Target, large ribosomal subunit protein bL9 from Myxococcota: MISVILKQDVDNLGRAGEIVQVKPGYGRNYLIPRGMALLATRGNVAQHEHYKRAIEAERAKLHAEQRKIADLLQTTTVSIARKAGKDNKLFGSVGPRDIVEALAMQNIDLDRRLVKLDDPIRETGTFEVPVRFSLDLQVGLKVNVVGI

Starting design, a 94-residue minibinder: SRIRRKIRRLEARERRIKRYLRELERHLRRRRRQGEDSEESRLLEEAIRQAQRALRVVRMRKRAYRRELRRGSGGRHRRHHRRRRRRRRRRRDR

In silico complex, binder last:
Amino acid sequence: MISVILKQDVDNLGRAGEIVQVKPGYGRNYLIPRGMALLATRGNVAQHEHYKRAIEAERAKLHAEQRKIADLLQTTTVSIARKAGKDNKLFGSVGPRDIVEALAMQNIDLDRRLVKLDDPIRETGTFEVPVRFSLDLQVGLKVNVVGI
Amino acid sequence: SRIRRKIRRLEARERRIKRYLRELERHLRRRRRQGEDSEESRLLEEAIRQAQRALRVVRMRKRAYRRELRRGSGGRHRRHHRRRRRRRRRRRDR
């Protein structure tokens, strides 16, 4: 058995970046010549471990940043003024784009796609709008829509 | 040029906030003249306060970047002790 670092996903063997044990003929005569893997030399393994740690650190950094923003949104209220008729109905609507713009005015940058508002807001009032960062991280954003 | 780009973005944001604020203030004045619902007026006042805070932050950041840009082009190198504007005072023989 020899150890190789996969450069791409290989069915029934492993994913890109994994170190796997293979028969010498399969590694030397199939995987490596096709550029699908590298021999797991001391240098290649060290570089792979450094690369893997960098990816993991970046993912951890992203998750921490998302939690910070989520916490901030829980204590944030945005007030959006829009033209409205006499019956408290808006002439237009307030959608995710409008909410992101209002947050940007408070120096909070948020991806519009994270705002889960299936139906645009079409009336004045106070609303709680879900913002989902991941399956396990969602918060409610308080939005006041004021008629003008 | 990265600093100049940041200044241009802040200028655009400032213009948007100023337009929004003018519209809100006009409508608040109208509501007060007509004696309309105080709850609606309070929410409008809150929107105005949020926009005013945002405008102050944008202006502050813009001034800071403009100062940084001037320092870069002005070549500041005063380490110890001159003054004046004018002048170059005698930097004390050290």
């Amino acid at each position: 058995m020899i150890s190789v670092i996969l450069k791409q996903d290989v069915d029934n063997l492993g994913r890109a970046g994994e170190i796997v044990q293979v028969k010498p003929g399969y590694g030397r005569n199939y995987l490596i010549p096709r550029g699908m893997a590298l021999l797991a030399t001391r240098g290649n393994v060290a570089q792979h471990e450094h690369y893997k740690r960098a990816i993991e650190a970046e993912r951890a950094k992203l998750h921490a940043e998302q939690r910070k923003i989520a916490d901030l949104l829980q204590t944030t209220t945005v007030s959006i003024a829009r033209k409205a008729g006499k019956d408290n109905k808006l002439f237009g609507s307030v959608g995710p784009r409008d909410i992101v713009e209002a947050l940007a005015m408070q120096n909070i940058d948020l991806d519009r796609r994270l705002v889960k508002l299936d139906d645009p807001i079409r009336e004045t009032g106070t609303f709680e709008v879900p913002v989902r960062f991941s399956l396990d991280l969602q918060v409610g954003l308080k939005v006041n829509v004021v008629g003008i | 040029s990265r600093i100049r780009r940041k200044i241009r973005r802040l200028e655009a944001r400032e213009r948007r906030i100023k337009r929004y604020l003018r519209e809100l203030e006009r409508h608040l004045r109208r509501r007060r003249r007509q004696g309309e619902d105080s709850e609606e007026s309070r929410l409008l006042e809150e929107a105005i306060r949020q926009a005013q805070r945002a405008l102050r932050v944008v202006r502050m950041r813009k001034r800071a970047y403009r100062r940084e840009l001037r320092r870069g082009s002005g070549g500041r190198h005063r380490r110890h002790h001159r003054r004046r504007r004018r002048r170059r005072r005698r930097r004390r023989d050290r």

Two binder helices lie against a site formed by the target's strand residues V78 to K83 and N144 to I148, helix residues E101 and A104 to Q106, and loop residues T77, N107 and D109. All structures and outcomes here are computed, not measured. Edited residues always belong to the binder.

What happens with Y20K, L44I and E46K? Y20, in helix 1, hydrogen-bonds to the backbone of target A81 and lies against A81 and M105. In helix 2, L44 touches target V146 and E46 grazes S79.

Prediction: Binding is weaker, and the mutant has no reliable pose. Losing the tyrosine's ring and hydroxyl is a plausible cause, though no edit is tested alone.

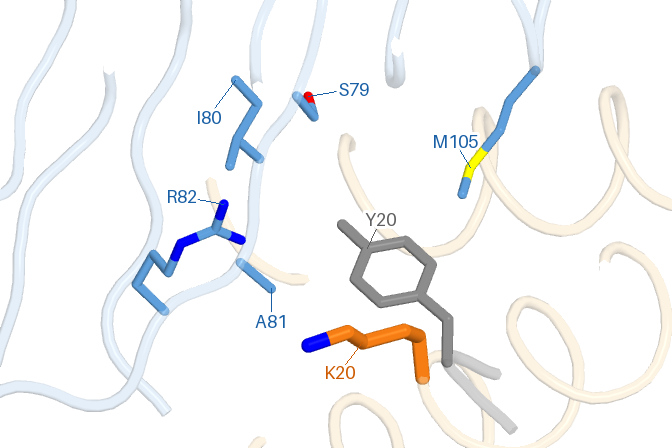
Y20K near target A81 and M105, with the old side chain gray, the new one orange and target residues blue. These views use one predicted model apiece and draw its polar contacts as dashes; only those that persist from model to model count as bonds in the text.

What if Y20K comes with R13Q and Q50R instead? R13, in helix 1, hydrogen-bonds to target N107, and Q50, in helix 2, to the backbone of target T77 and S79.

Prediction: Affinity is again lower, with no dependable placement. Three hydrogen-bonding side chains change together, so the cost cannot be divided among them.

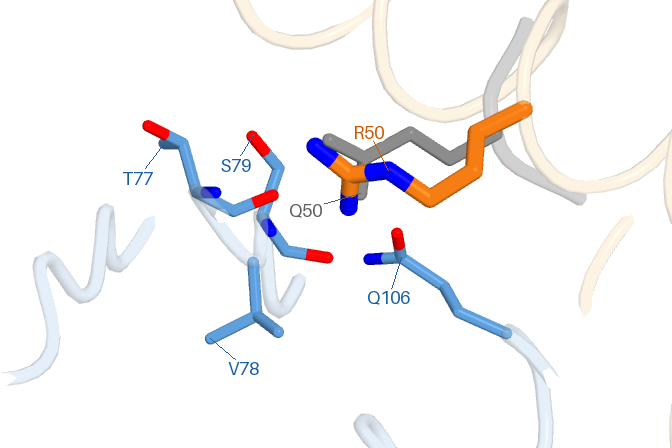
Q50R near target T77, V78, S79 and Q106.

How do A12G in helix 1 and K62Y in helix 2 fare? Neither original residue steadily touches the target.

Prediction: Binding is about the same. The replacements make no steady contact either, which probably explains the tolerance.

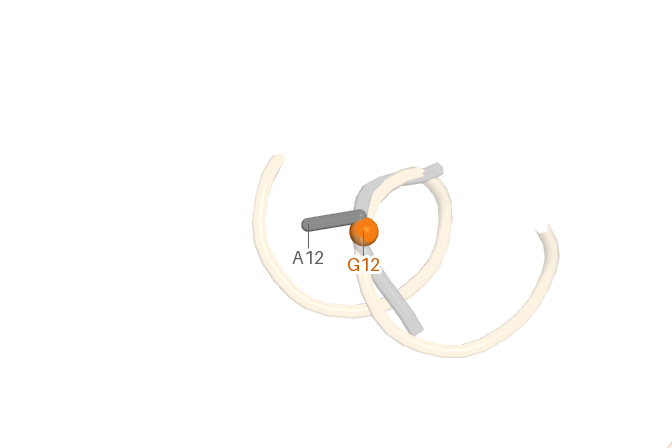
A12G, with no target residue close enough to draw.

What about R13W, E40F and Q50E? R13 and Q50 make the hydrogen bonds just described, while E40, in helix 2, skims target N88, T124 and V146.

Prediction: The mutant binds more weakly and cannot be placed with confidence. Unlike glutamine, charged glutamate cannot donate a hydrogen bond to a backbone carbonyl, which may matter at position 50.

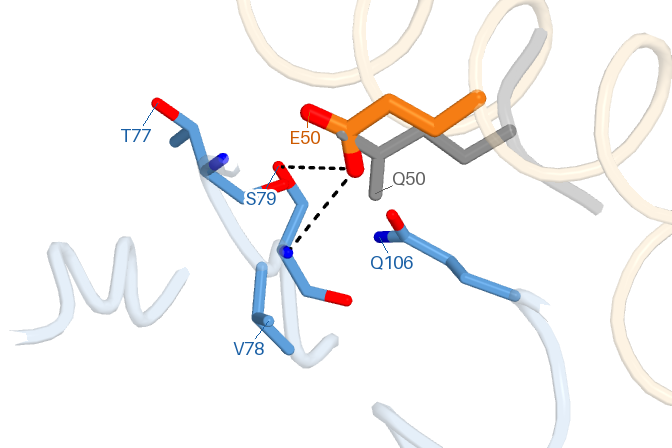
Q50E near target T77, V78, S79 and Q106.

What do R16H and A54R do? R16, in helix 1, has no steady partner, and A54, in helix 2, rests against target M105.

Prediction: They impair binding, leaving the pose uncertain. A long, charged arginine may not fit where alanine meets the target.

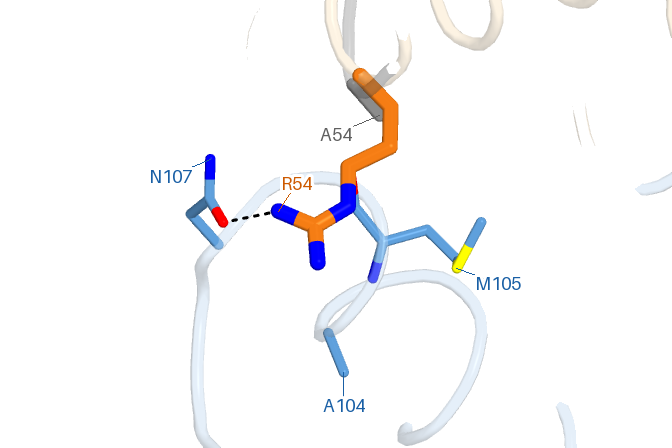
A54R near target A104, M105 and N107.

How does the design respond to R33A, A54G and R90N? A54 touches target M105, while R33 in helix 1 and R90 in a loop make no lasting contact.

Prediction: Affinity is much higher, and this becomes the best design so far, carrying all three edits forward. The backbone of G54 hydrogen-bonds to target N107. Binder R13 gains packing on A104 and a salt bridge to D109, and Q50 adds a hydrogen bond to S79. Glycine may let the helix approach more closely, although the two remote edits could contribute.

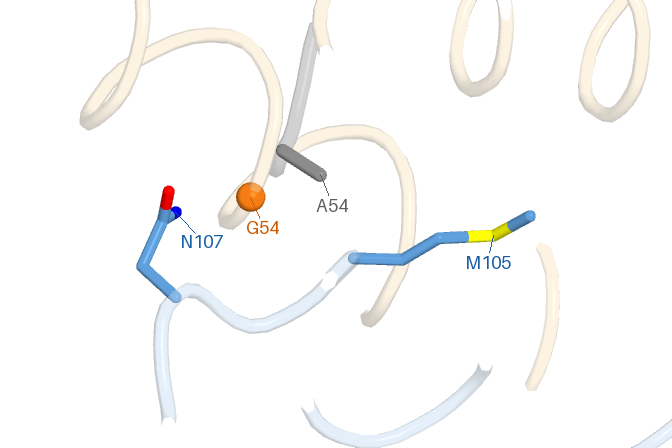
A54G near target M105 and N107.

What follows from R16P, I17V and E23Q, all in helix 1? I17 lies against target M105, R16 brushes it, and E23 grazes I148.

Prediction: Binding is weaker than in the best design so far. V17 still meets M105 and Q23 rests on I148, but binder R13 loses contacts with A104, N107 and D109. Proline may distort the helix that presents R13.

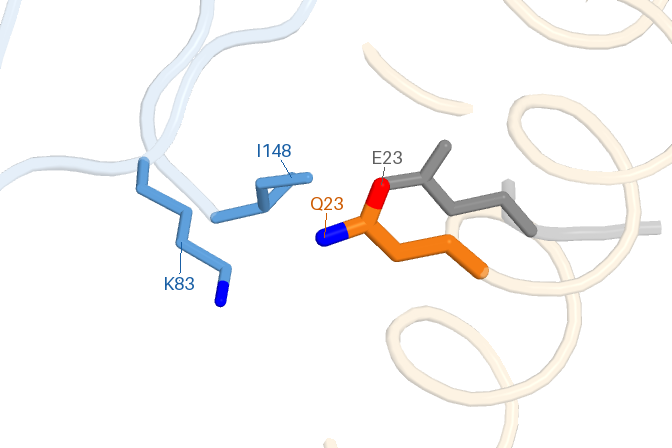
E23Q near target K83 and I148.

What about R13V, Y20R and E23D? R13 engages target A104, N107 and D109, Y20 holds A81 and M105, and E23 skims I148.

Prediction: Affinity is far lower, and no trustworthy pose emerges. As with lysine, a flexible, charged residue at position 20 may be a poor substitute for a ring against nonpolar side chains, though the other edits could share the blame.

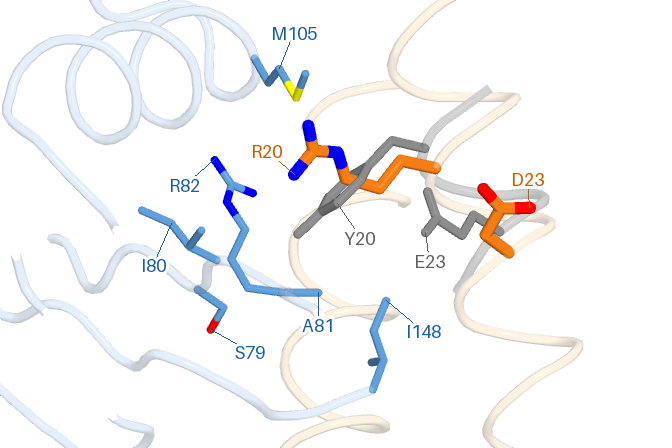
Y20R and E23D near target A81, M105 and I148.

Do R16I and R61Q make a difference? R16 only brushes target M105, and R61, in helix 2, only brushes N107.

Prediction: Binding is essentially unchanged, and the edits are not kept. Neither new residue makes steady contact. Binder R13 loses bonds to A104 and N107 while E23 gains a salt bridge to K83, so gains may offset losses.

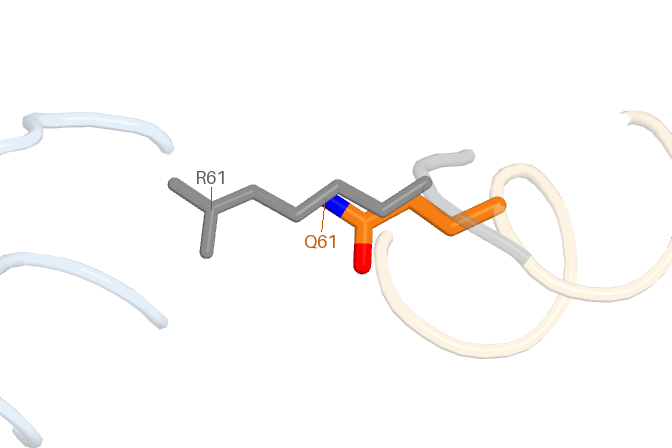
R61Q, with no target residue close enough to draw.

How do A47N and V57S in helix 2 turn out? A47 lightly touches target S79, and V57 sits against N107.

Prediction: Binding is much weaker. N47 hydrogen-bonds to S79 and S57 to N107, but binder Y20 leaves A81 and bonds to the S79 backbone instead. The new bonds seem not to repay that displacement.

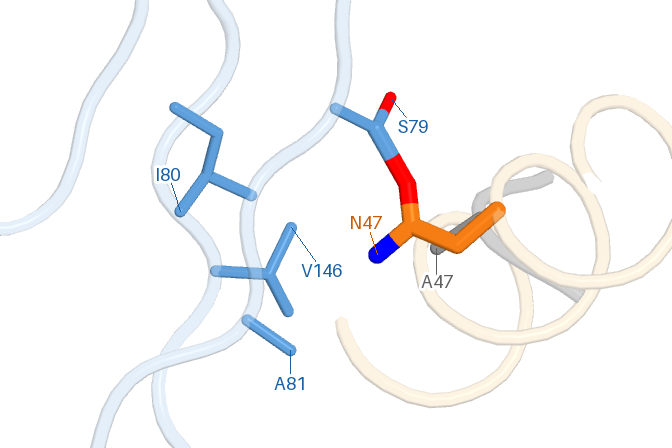
A47N near target S79, A81 and V146.

What is the effect of R31V and R61M? R31, in helix 1, hydrogen-bonds to the backbone of target G147, while R61 grazes N107.

Prediction: The pair greatly impairs binding. Neither replacement holds the target, and binder R13 loses its contacts with A104 and D109. Since the R61Q mutant is tolerated, losing R31's backbone bond is the likelier cause, but this is not isolated.

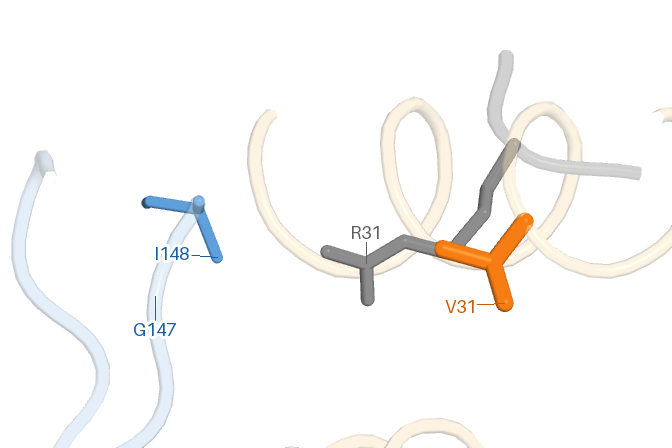
R31V near target G147 and I148.

What happens with K6R in helix 1 and R53L in helix 2? Neither original residue has a steady partner on the target.

Prediction: Affinity is higher, and both edits join the best design so far. R6 stays free, while L53 settles against target Q106, probably because leucine suits the nonpolar stretch of that side chain. Binder L24, L43 and A47 gain packing on A81, N144 and S79, respectively, although R13 loses its bonds to A104, N107 and D109.

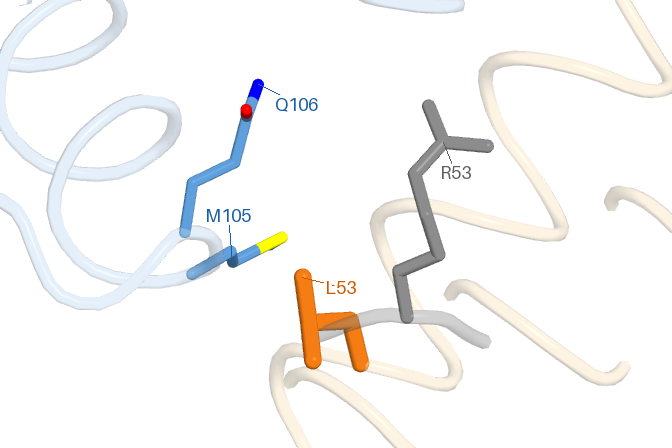
R53L near target M105 and Q106.

What about I17L and E23W? I17 touches target M105, and E23 now forms a salt bridge with K83 and lies against I148.

Prediction: Binding is far weaker. L17 keeps M105 and W23 spreads over A81, R82 and I148, but binder L24 loses A81, L53 loses Q106 and R61 loses a salt bridge to D109. The bulky ring may disturb how both helices sit.

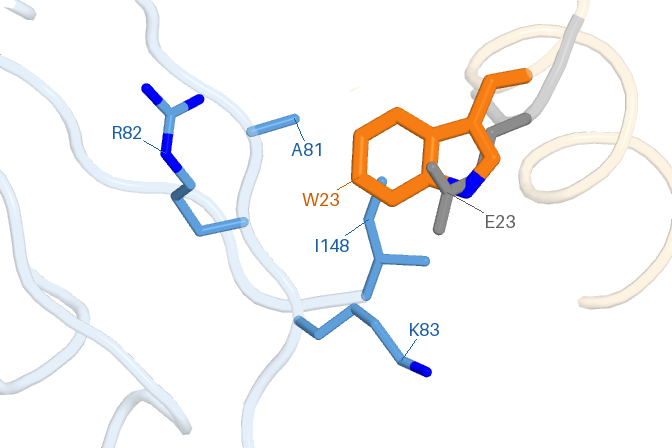
E23W near target A81, R82, K83 and I148.

How do Y20W, E40N and G54W fare? Y20 holds target A81 and M105, E40 skims V146, and G54 now shares a backbone-to-backbone hydrogen bond with M105.

Prediction: Affinity is much lower, and the binder shifts. W20 touches S79 and M105 but lacks the A81 bond, N40 bonds to the G147 backbone, and W54 meets Q106 in place of M105. As with arginine, bulk at position 54 probably prevents a close approach.

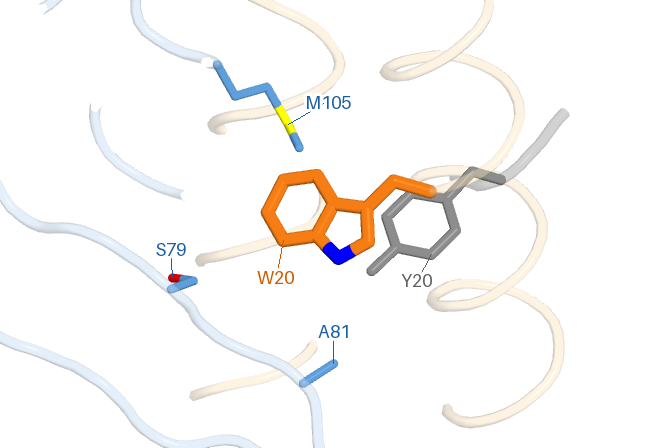
Y20W near target S79, A81 and M105.

What do E23R, E40S and L53F do? E23 contacts target K83 and I148, E40 grazes V146, and L53 rests on Q106.

Prediction: Binding stays about level, so the edits are not carried forward. R23 keeps I148, F53 keeps Q106 and S40 remains marginal. With that packing preserved, the K83 salt bridge appears dispensable.

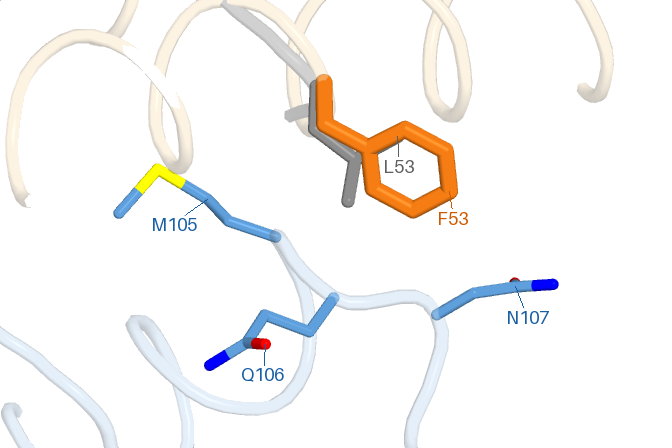
L53F near target M105, Q106 and N107.

What comes of L44T and R61A? L44 lightly touches target A81, V146 and I148, while R61 now hydrogen-bonds to N107 and forms a salt bridge with D109.

Prediction: They severely impair binding. T44 only brushes V146, A61 has no steady contact, and binder Y20 loses its A81 bond. R61 may matter more here than when it merely grazed N107, or polar threonine may loosen the packing near the strands.

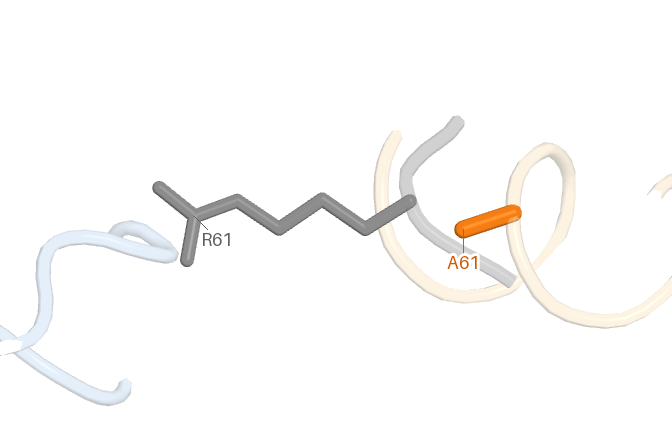
R61A, with no target residue close enough to draw.

How does the design respond to R13F and E36L? R13 now hydrogen-bonds to the backbone of target E101, and E36, in a loop, has no steady contact.

Prediction: Binding is stronger, and both edits are kept. F13 lies across target E101, A104 and M105, while L36 stays free. The ring probably suits this helical surface better than an arginine whose partners keep changing. The earlier mutant with aromatic W13 loses predicted affinity, but it also alters E40 and Q50.

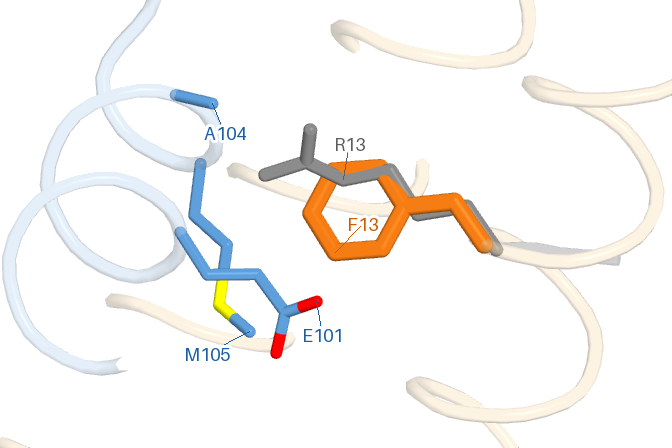
R13F near target E101, A104 and M105.

That mutant is the best overall, with a confidently modelled interface and far higher predicted affinity than the start. It carries K6R, R13F, R33A, E36L, R53L, A54G and R90N.

Final design: SRIRRRIRRLEAFERRIKRYLRELERHLRRRRAQGLDSEESRLLEEAIRQAQLGLRVVRMRKRAYRRELRRGSGGRHRRHHRRRRRRRRNRRDR

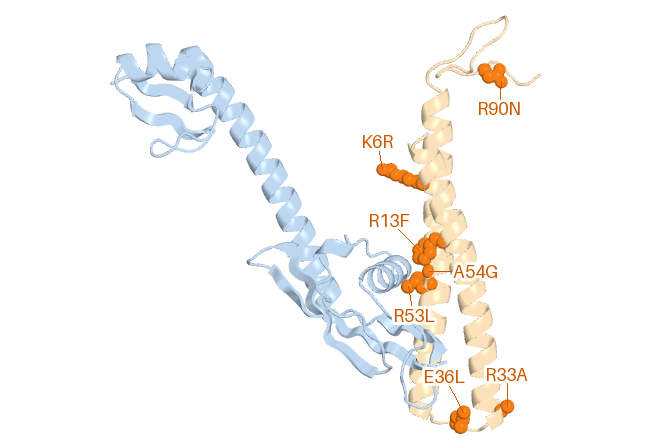
The final complex, with the target pale blue, the binder pale orange and side chains that differ from the start as orange spheres.

For this target, the predictions favor nonpolar packing around M105 and A81, secured by hydrogen bonds to the target's backbone. On binder helix 1, that means phenylalanine at 13, an aliphatic residue at 17, tyrosine at 20 and leucine at 24. Position 23 accepts glutamate or arginine against target I148, and R31 seems worth keeping, though its G147 bond is not a feature of the final model.

On helix 2, they favor leucines at 43 and 44 near the strands, a small alanine at 47, glutamine at 50 for the backbone of target T77 and S79, and leucine or phenylalanine at 53 against Q106. Glycine at 54 sits close to target M105, valine at 57 meets N107, and arginine at 61 reaches N107 and D109.

They disfavor replacing Y20 or Q50, bulk at 54, tryptophan at 23, proline at 16, and polar substitutions at 44, 47 and 57. Each of these leanings comes from mutants with several edits, so none is settled for a single position.